# Designing a minibinder for an SMI1/KNR4 family protein

The target is an SMI1/KNR4 family protein from the Terrabacteria group.

Target sequence: MDEAQLEVETFVLKGVGVVDPAAFAASHPDYLVSIRRDPGEAARWWNWQADQGFPGEGWVSIKLNDAQIMPPDAWTNVGLFWGGVLDAVEGYGNTGFGRGDFSEERAGFSVAKKGPLAIFELRGDRYPVEPSSFLRGLLDAAREFYSWAGRYTRECDPSALTRIKELAEGMLR

Starting binder: GKEEMAEAMLRLVEEHGESMSVEELRDLFASSLGLAKVLAQEGDPENAKKAFSTTLQAREHLRRR

The predicted pose of the binder on its target:
């Protein structure tokens, strides 16, 4: 299995919920702000959501080997998503299996060792991946998210960047 | 109502989270997350925070399993 080509971008919702999932899926720019392309505006929406008691609503673009694997209507809490990714990477490193929960529909993801490969499962769909490149790509995207959150918002997990560093170092061993 | 539900869920995870099964914790995670979304959309930030706190605590219990 060749290295996983992973492209990830995190978006924040312009609001606290999506009334019309089909409209959301059809026109993401009307509903989402990228933490990479517009970090200040993304943080303004995040902080506004925090004032409503529920920060982190958004969507995560995940292209694996040039294919979008996050459904366009899968609006979710991106803070829970990235926290779940760190939990899954940690579990995988410890036991060969890690899982993260991030959705009220009990949708989650997992990474399970399978010989020289790993099986990544996202919302019920399964993807064989080369684990080193795949997990590194996820950790890079998580680092971007937590760096943005710490720099631009007050809703940050101050230990997350240290945790990511330790997880990445554990993978090199 | 939703206010009493948010309070009850928070008490449940705070008092019994260590003894809850994985499936119970996943149910609580999903239910409290859904409640937090509804409360935030209804403009009730105090109870949205309670429901979301339950979500975060349930996830922490799941991580330790």
């Amino acid at each position: 299995m060749d290295e996983a080509q992973l492209e990830v971008e995190t978006f924040v919702l312009k609001g606290v919920g999506v009334v019309d999932p089909a409209a959301f899926a059809a026109s993401h720019p009307d509903y989402l702000v990228s933490i990479r392309r517009d970090p200040g505006e993304a943080a303004r929406w995040w902080n506004w959501q925090a004032d409503q008691g529920f920060p982190g609503e958004g969507w995560v673009s995940i292209k694996l080997n040039d294919a979008q694997i996050m459904p366009p209507d899968a609006w979710t809490n991106v803070g829970l998503f990235w926290g779940g990714v760190l939990d899954a990477v940690e579990g995988y490193g410890n036991t060969g299996f890690g899982r993260g929960d991030f959705s009220e529909e009990r949708a989650g993801f997992s990474v399970a060792k399978k010989g020289p490969l790993a099986i990544f499962e996202l919302r019920g769909d399964r993807y064989p991946v080369e684990p080193s490149s795949f997990l590194r790509g996820l950790l890079d995207a998580a680092r971007e998210f937590y760096s943005w959150a710490g720099r631009y918002t007050r809703e940050c997990d101050p230990s997350a960047l240290t945790r990511i560093k330790e997880l990445a170092e554990g993978m090199l061993r | 109502g939703k206010e009493e539900m948010a309070e009850a869920m928070l008490r449940l995870v705070e008092e019994h989270g260590e003894s809850m099964s994985v499936e119970e914790l996943r149910d609580l995670f999903a239910s409290s997350l859904g409640l937090a979304k509804v409360l935030a959309q209804e403009g009730d930030p105090e109870n949205a925070k309670k429901a979301f706190s339950t979500t975060l605590q349930a996830r922490e219990h799941l991580r330790r399993r």

Every structure and binding outcome here comes from prediction, and none has been measured.

## 1. A36R

What does the binder replacement A36R do to the interaction, relative to the baseline (the best design so far)?

Prediction: It loosens the interaction greatly. In the binder's second helix, A36 rests against target loop residue F54. Arginine keeps that contact and forms a salt bridge with target E57, but binder K37 loses its own bridge to E57, and binder L33 leaves F54. The long side chain seems to disrupt its neighbors.

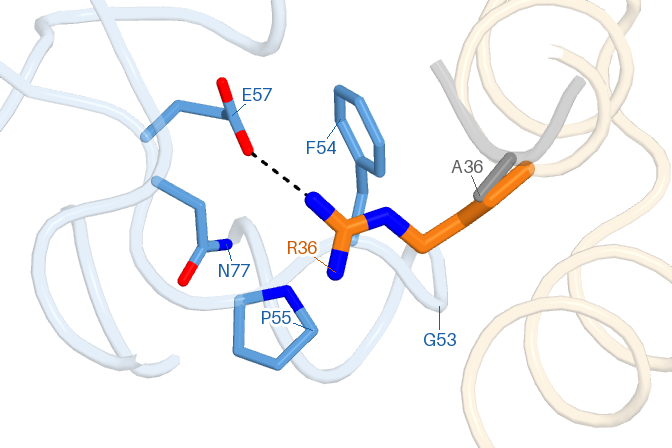
A36R near target F54 and E57, with the old side chain gray, the new one orange and target residues blue. Here and below, any dashes link polar atoms that lie close in one sampled model; a bond that most other predictions lack is treated as absent in the text.

## 2. A36I

Should I prioritize A36I when choosing binders to make?

Prediction: No; binding falls sharply. Isoleucine still meets target F54, but binder Q41 loses target V16, and binder F52 loses target L80. Charged and hydrophobic replacements both fare badly, suggesting that position 36 has little spare room.

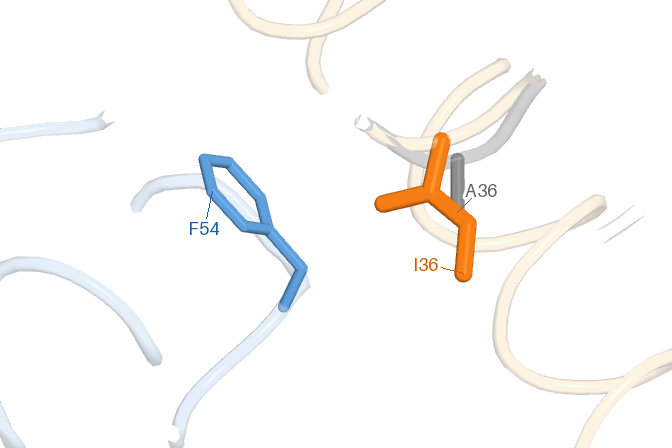
A36I beside target F54.

## 3. G34S, F52Y and L62M

Does combining G34S, F52Y and L62M sacrifice binding strength?

Prediction: No, strength is about the same, and the baseline stays. In the third helix, tyrosine preserves binder F52's packing against target F54, P55 and L80. Binder S34 and M62 turn glancing contacts with target E104 and D101, respectively, into closer ones, with no net benefit.

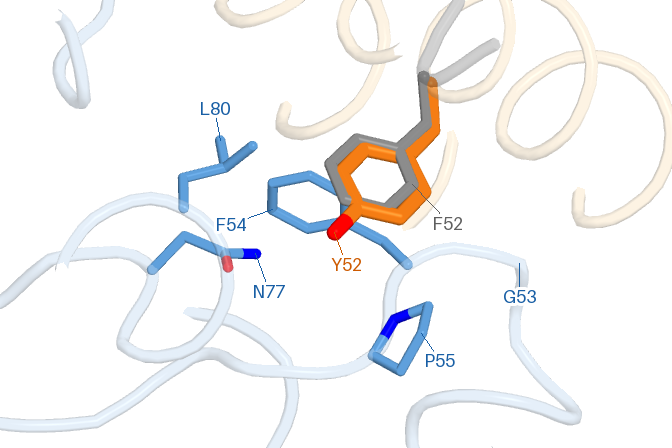
F52Y among target F54, P55 and L80.

## 4. E23Q

Does E23Q weaken the interaction?

Prediction: No, it is essentially unaffected, and the baseline stands. Binder E23, early in the second helix, forms a salt bridge with target loop residue R106, which neutral glutamine only grazes. That bridge appears dispensable, perhaps because binder D27 still pairs with R106.

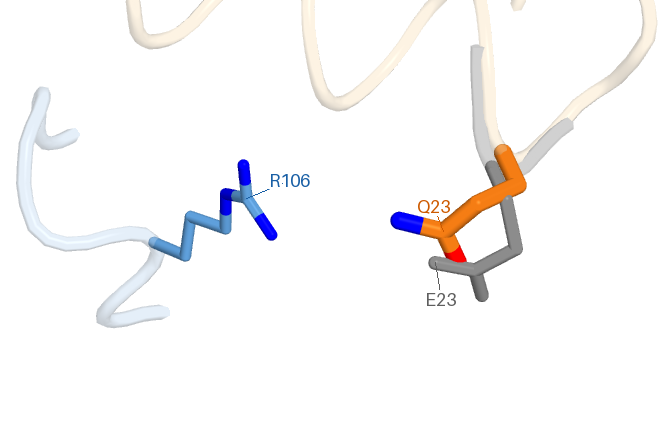
E23Q beside target R106.

## 5. D27Y

In which direction, if any, does binding change for the D27Y variant?

Prediction: Steeply downward. Tyrosine gives up the salt bridge to target R106 and finds no lasting contact, while binder E23 loses its bridge too. This suggests that R106 needs an acidic partner, with D27 the more important one.

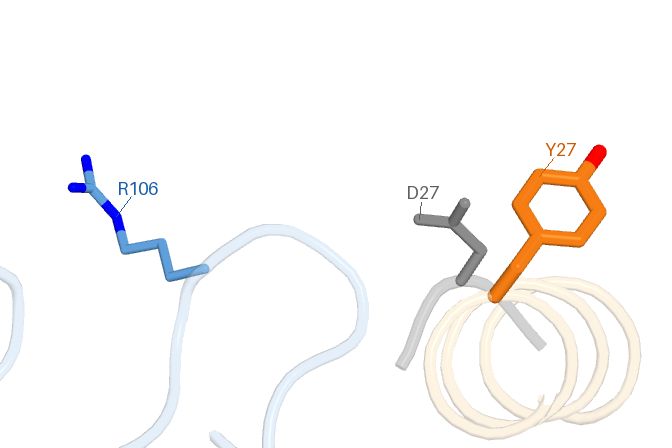
D27Y near target R106.

## 6. A30H, K37Y and F52E

True or false: A30H, K37Y and F52E together would cost the binder some binding.

Prediction: True, a great deal, and the variant cannot be placed reliably on the target. In the baseline, binder A30 lies against target E104 and R106, and binder K37 bridges to target E57 and E104. Added bulk, lost salt bridges or a charge in binder F52's hydrophobic surroundings could each contribute.

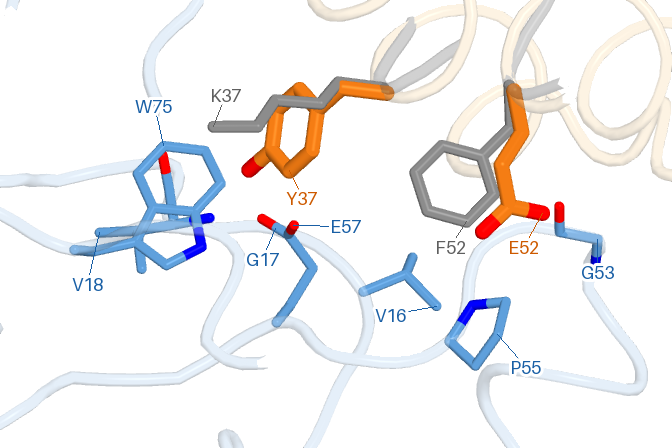
K37Y and F52E laid onto the earlier design's pose, with target P55, E57 and W75.

## 7. R59Q

What does R59Q do to the interaction?

Prediction: It tightens the interaction, and this variant becomes the baseline. From the third helix, glutamine makes the same hydrogen bond to the backbone of target L80 that arginine does, so a positive charge seems unnecessary. Binder R63 gains packing against target R163, while several other contacts lapse. These shifts do not clearly explain the improvement.

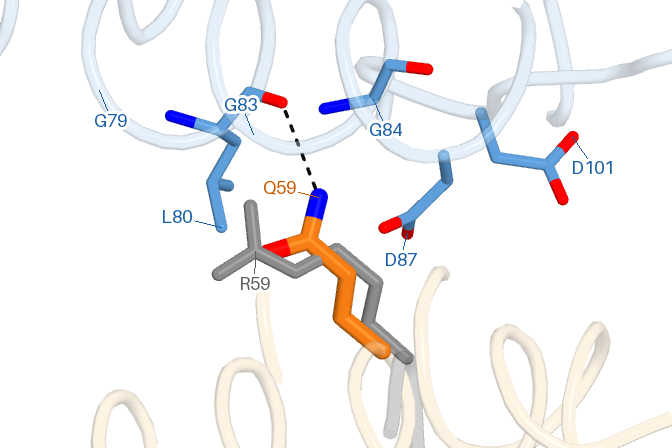
R59Q near target L80, G83 and D101.

## 8. L33H

Should I prioritize L33H?

Prediction: No; binding falls. Binder L33, midway along the second helix, nestles among target F54, L80, S103 and E104. Histidine keeps these contacts and adds a hydrogen bond to the E104 backbone, but binder K37 loses its bridge to target E57. A polar ring probably suits this partly hydrophobic site less well than leucine.

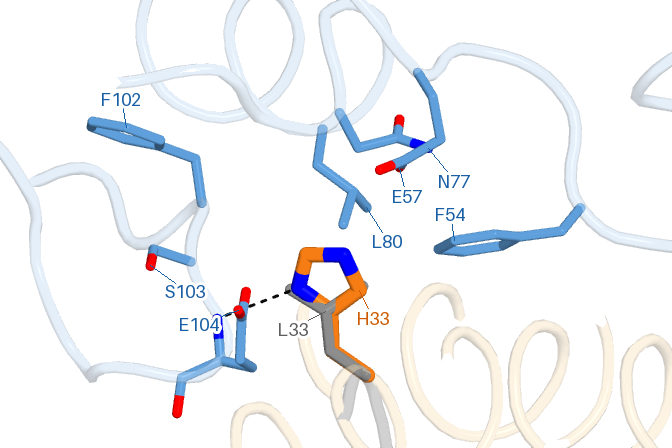
L33H among target F54, L80, S103 and E104.

## 9. F29K, K37F and L56W

Do F29K, K37F and L56W together sacrifice binding strength?

Prediction: Yes, heavily, and no dependable binding arrangement emerges. F29K puts a charge where the binder's ring met target L80, D101 and F102. K37F removes the charge that paired with target E57 and E104, and L56W enlarges a residue that only brushed target L80. Their separate effects are unknown.

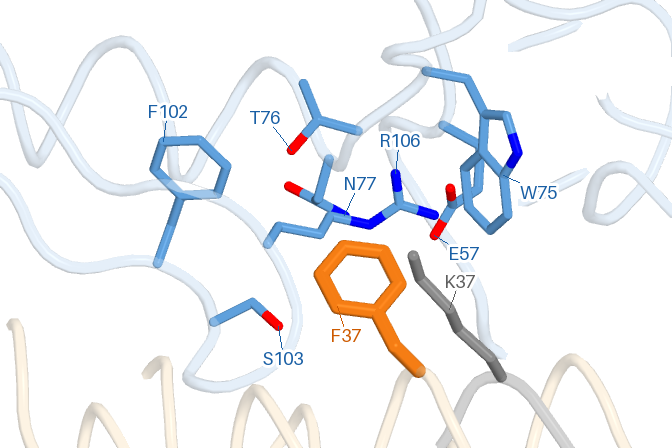
K37F with target E57, W75 and F102.

## 10. A48S

Does A48S weaken the interaction?

Prediction: No, the interaction tightens, and A48S joins the baseline. Binder A48, early in the third helix, sits against target G53, whereas serine only skims the target's Q52–F54 loop. Binder K37 gains packing with target E57 and binder K49 with G53, but binder L33 and A40 ease off F54. A small polar residue may suit this loop, though the contacts leave the gain unexplained.

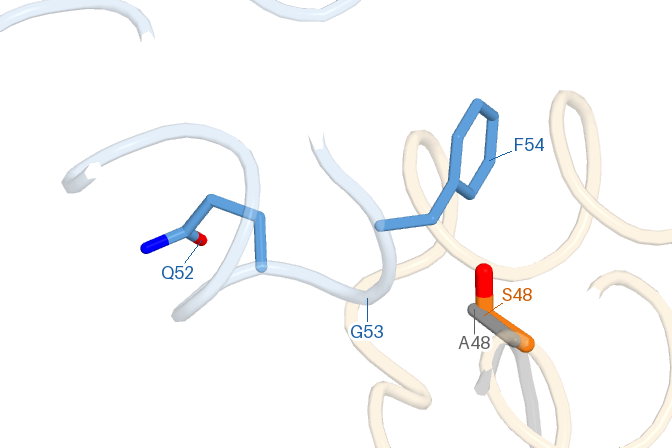
A48S beside target Q52, G53 and F54.

## 11. K37R

For the K37R variant, which way does binding move, if at all?

Prediction: There is no clear change, so the baseline keeps lysine. Arginine retains the salt bridges to target E57 and E104 and the contact with F54, and also reaches target W75. Either long, positive side chain appears to serve.

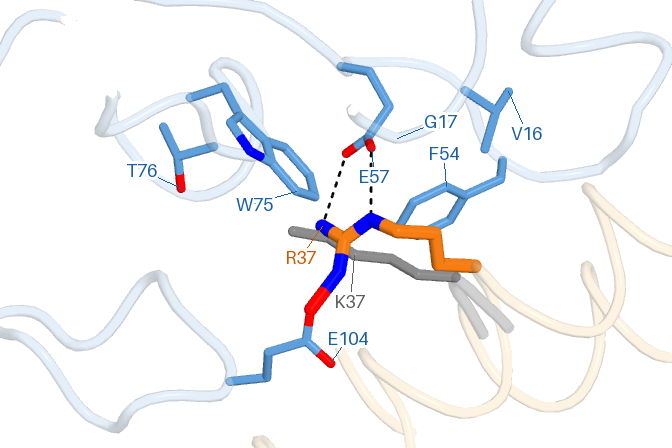
K37R among target F54, E57, W75 and E104.

## 12. K37H, F52Y and R63D

True or false: combining K37H, F52Y and R63D would cost some binding.

Prediction: True; the loss is large, and the binder's placement becomes uncertain. Shorter, mostly neutral histidine is a poor stand-in for lysine beside target E57 and E104. R63D reverses a charge facing target D87 and E90. F52Y is tolerated in variant 3, which points toward these charge changes without singling out either.

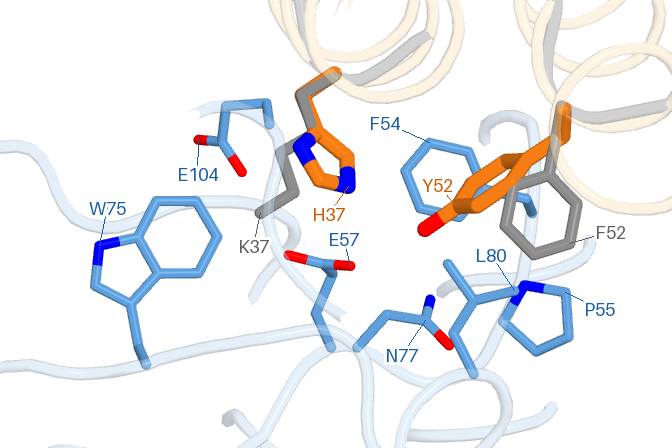
K37H and F52Y laid onto the earlier design's pose, with target F54, E57, L80 and E104.

## 13. Q41L

What does Q41L do to the interaction?

Prediction: It loosens the interaction. At the end of the second helix, binder Q41 lightly touches target V16, G17 and V18. Leucine settles against G17, and binder L33 and A40 regain target F54, while binder K37 loses packing with target E57. The added packing does not pay off, perhaps because the loop's backbone favors a polar neighbor.

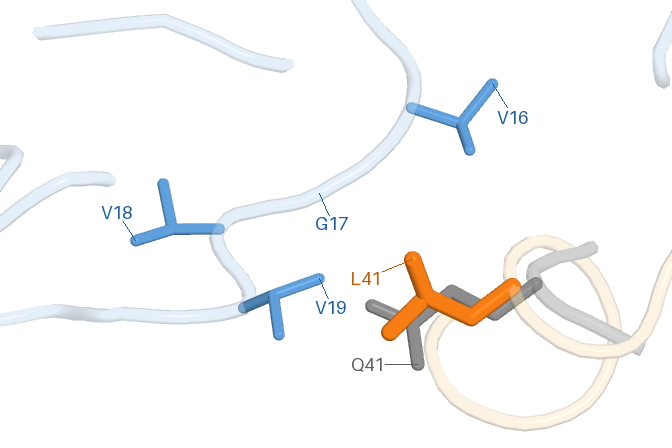
Q41L beside target V16, G17 and V18.

## 14. R26F, A40D and R63L

Should I prioritize the variant with R26F, A40D and R63L?

Prediction: No; binding falls steeply, and the model of the complex is unreliable. The replacements remove the charges bridging binder R26 to target D101 and binder R63 to target E90, and put an acid near target F54. Any of these could matter.

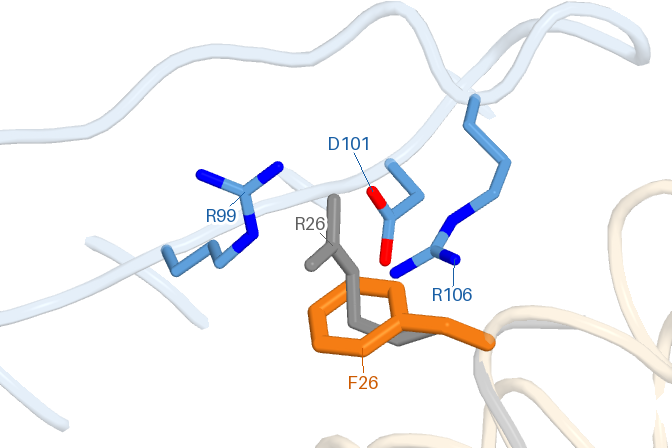
R26F laid onto the earlier design's pose, with target R99, D101 and R106.

## 15. F29M, K37R and R64K

Does combining F29M, K37R and R64K sacrifice binding strength?

Prediction: No, strength improves, and all three enter the baseline. Flexible methionine keeps binder F29's contacts with target L80, D101 and F102. Binder R37 bridges to target E57, though no longer to E104, and lies against V16, F54 and W75. Binder Q41 gains a hydrogen bond to the V16 backbone, while position 64 stays clear of the target. K37R alone changes little, so the gain presumably involves another replacement or the combination.

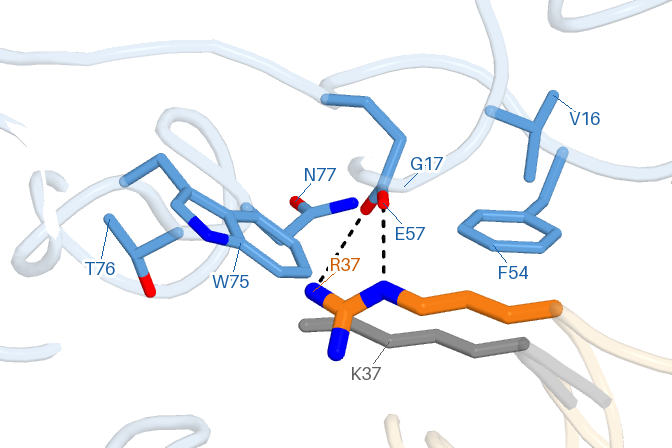
K37R among target V16, F54, E57 and W75.

## 16. R26W

Does R26W weaken the interaction?

Prediction: No, it is essentially unaffected, and the baseline stays. Binder R26 bridges to target D101 but also sits near positively charged target R99. Tryptophan instead leans on target E105 and R106, and binder M29 loses target L80. New packing and relief from repulsion may offset the losses.

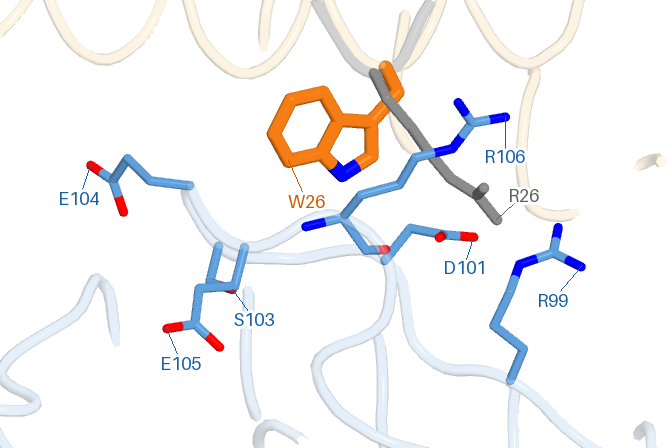
R26W near target R99, D101, E105 and R106.

## What the predictions favor

The best design is variant 15, which carries F29M, K37R, A48S, R59Q and R64K and is predicted to bind far better than the start.

Final binder: GKEEMAEAMLRLVEEHGESMSVEELRDLMASSLGLARVLAQEGDPENSKKAFSTTLQAQEHLRKR

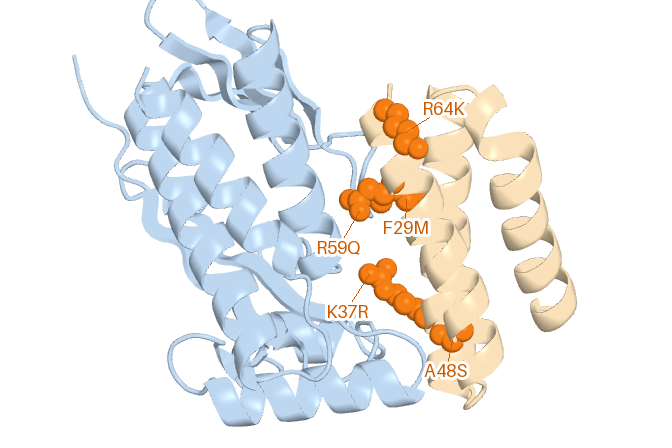
The final complex, with the target pale blue, the binder pale orange and side chains that differ from the start as orange spheres.

The predictions favor a hydrophobic center against target F54, L80 and F102: methionine or phenylalanine at binder position 29, leucine at 33, an aromatic ring at 52 and a small alanine at 36.

Around it, they favor binder D27 facing target R106, and lysine or arginine at 37 facing target E57. Binder R63, near target D87 and E90, seems worth keeping, although it is never replaced alone. Glutamine suits binder positions 41 and 59, beside the target's backbone, and serine suits 48. Positions 23 and 26 tolerate some change.

The replacements to avoid are bulk at 36, tyrosine at 27, histidine at 33 and leucine at 41. Combinations that remove the charge at 37 or put one into the hydrophobic center also fare poorly. An extra contact alone is no assurance of stronger predicted binding.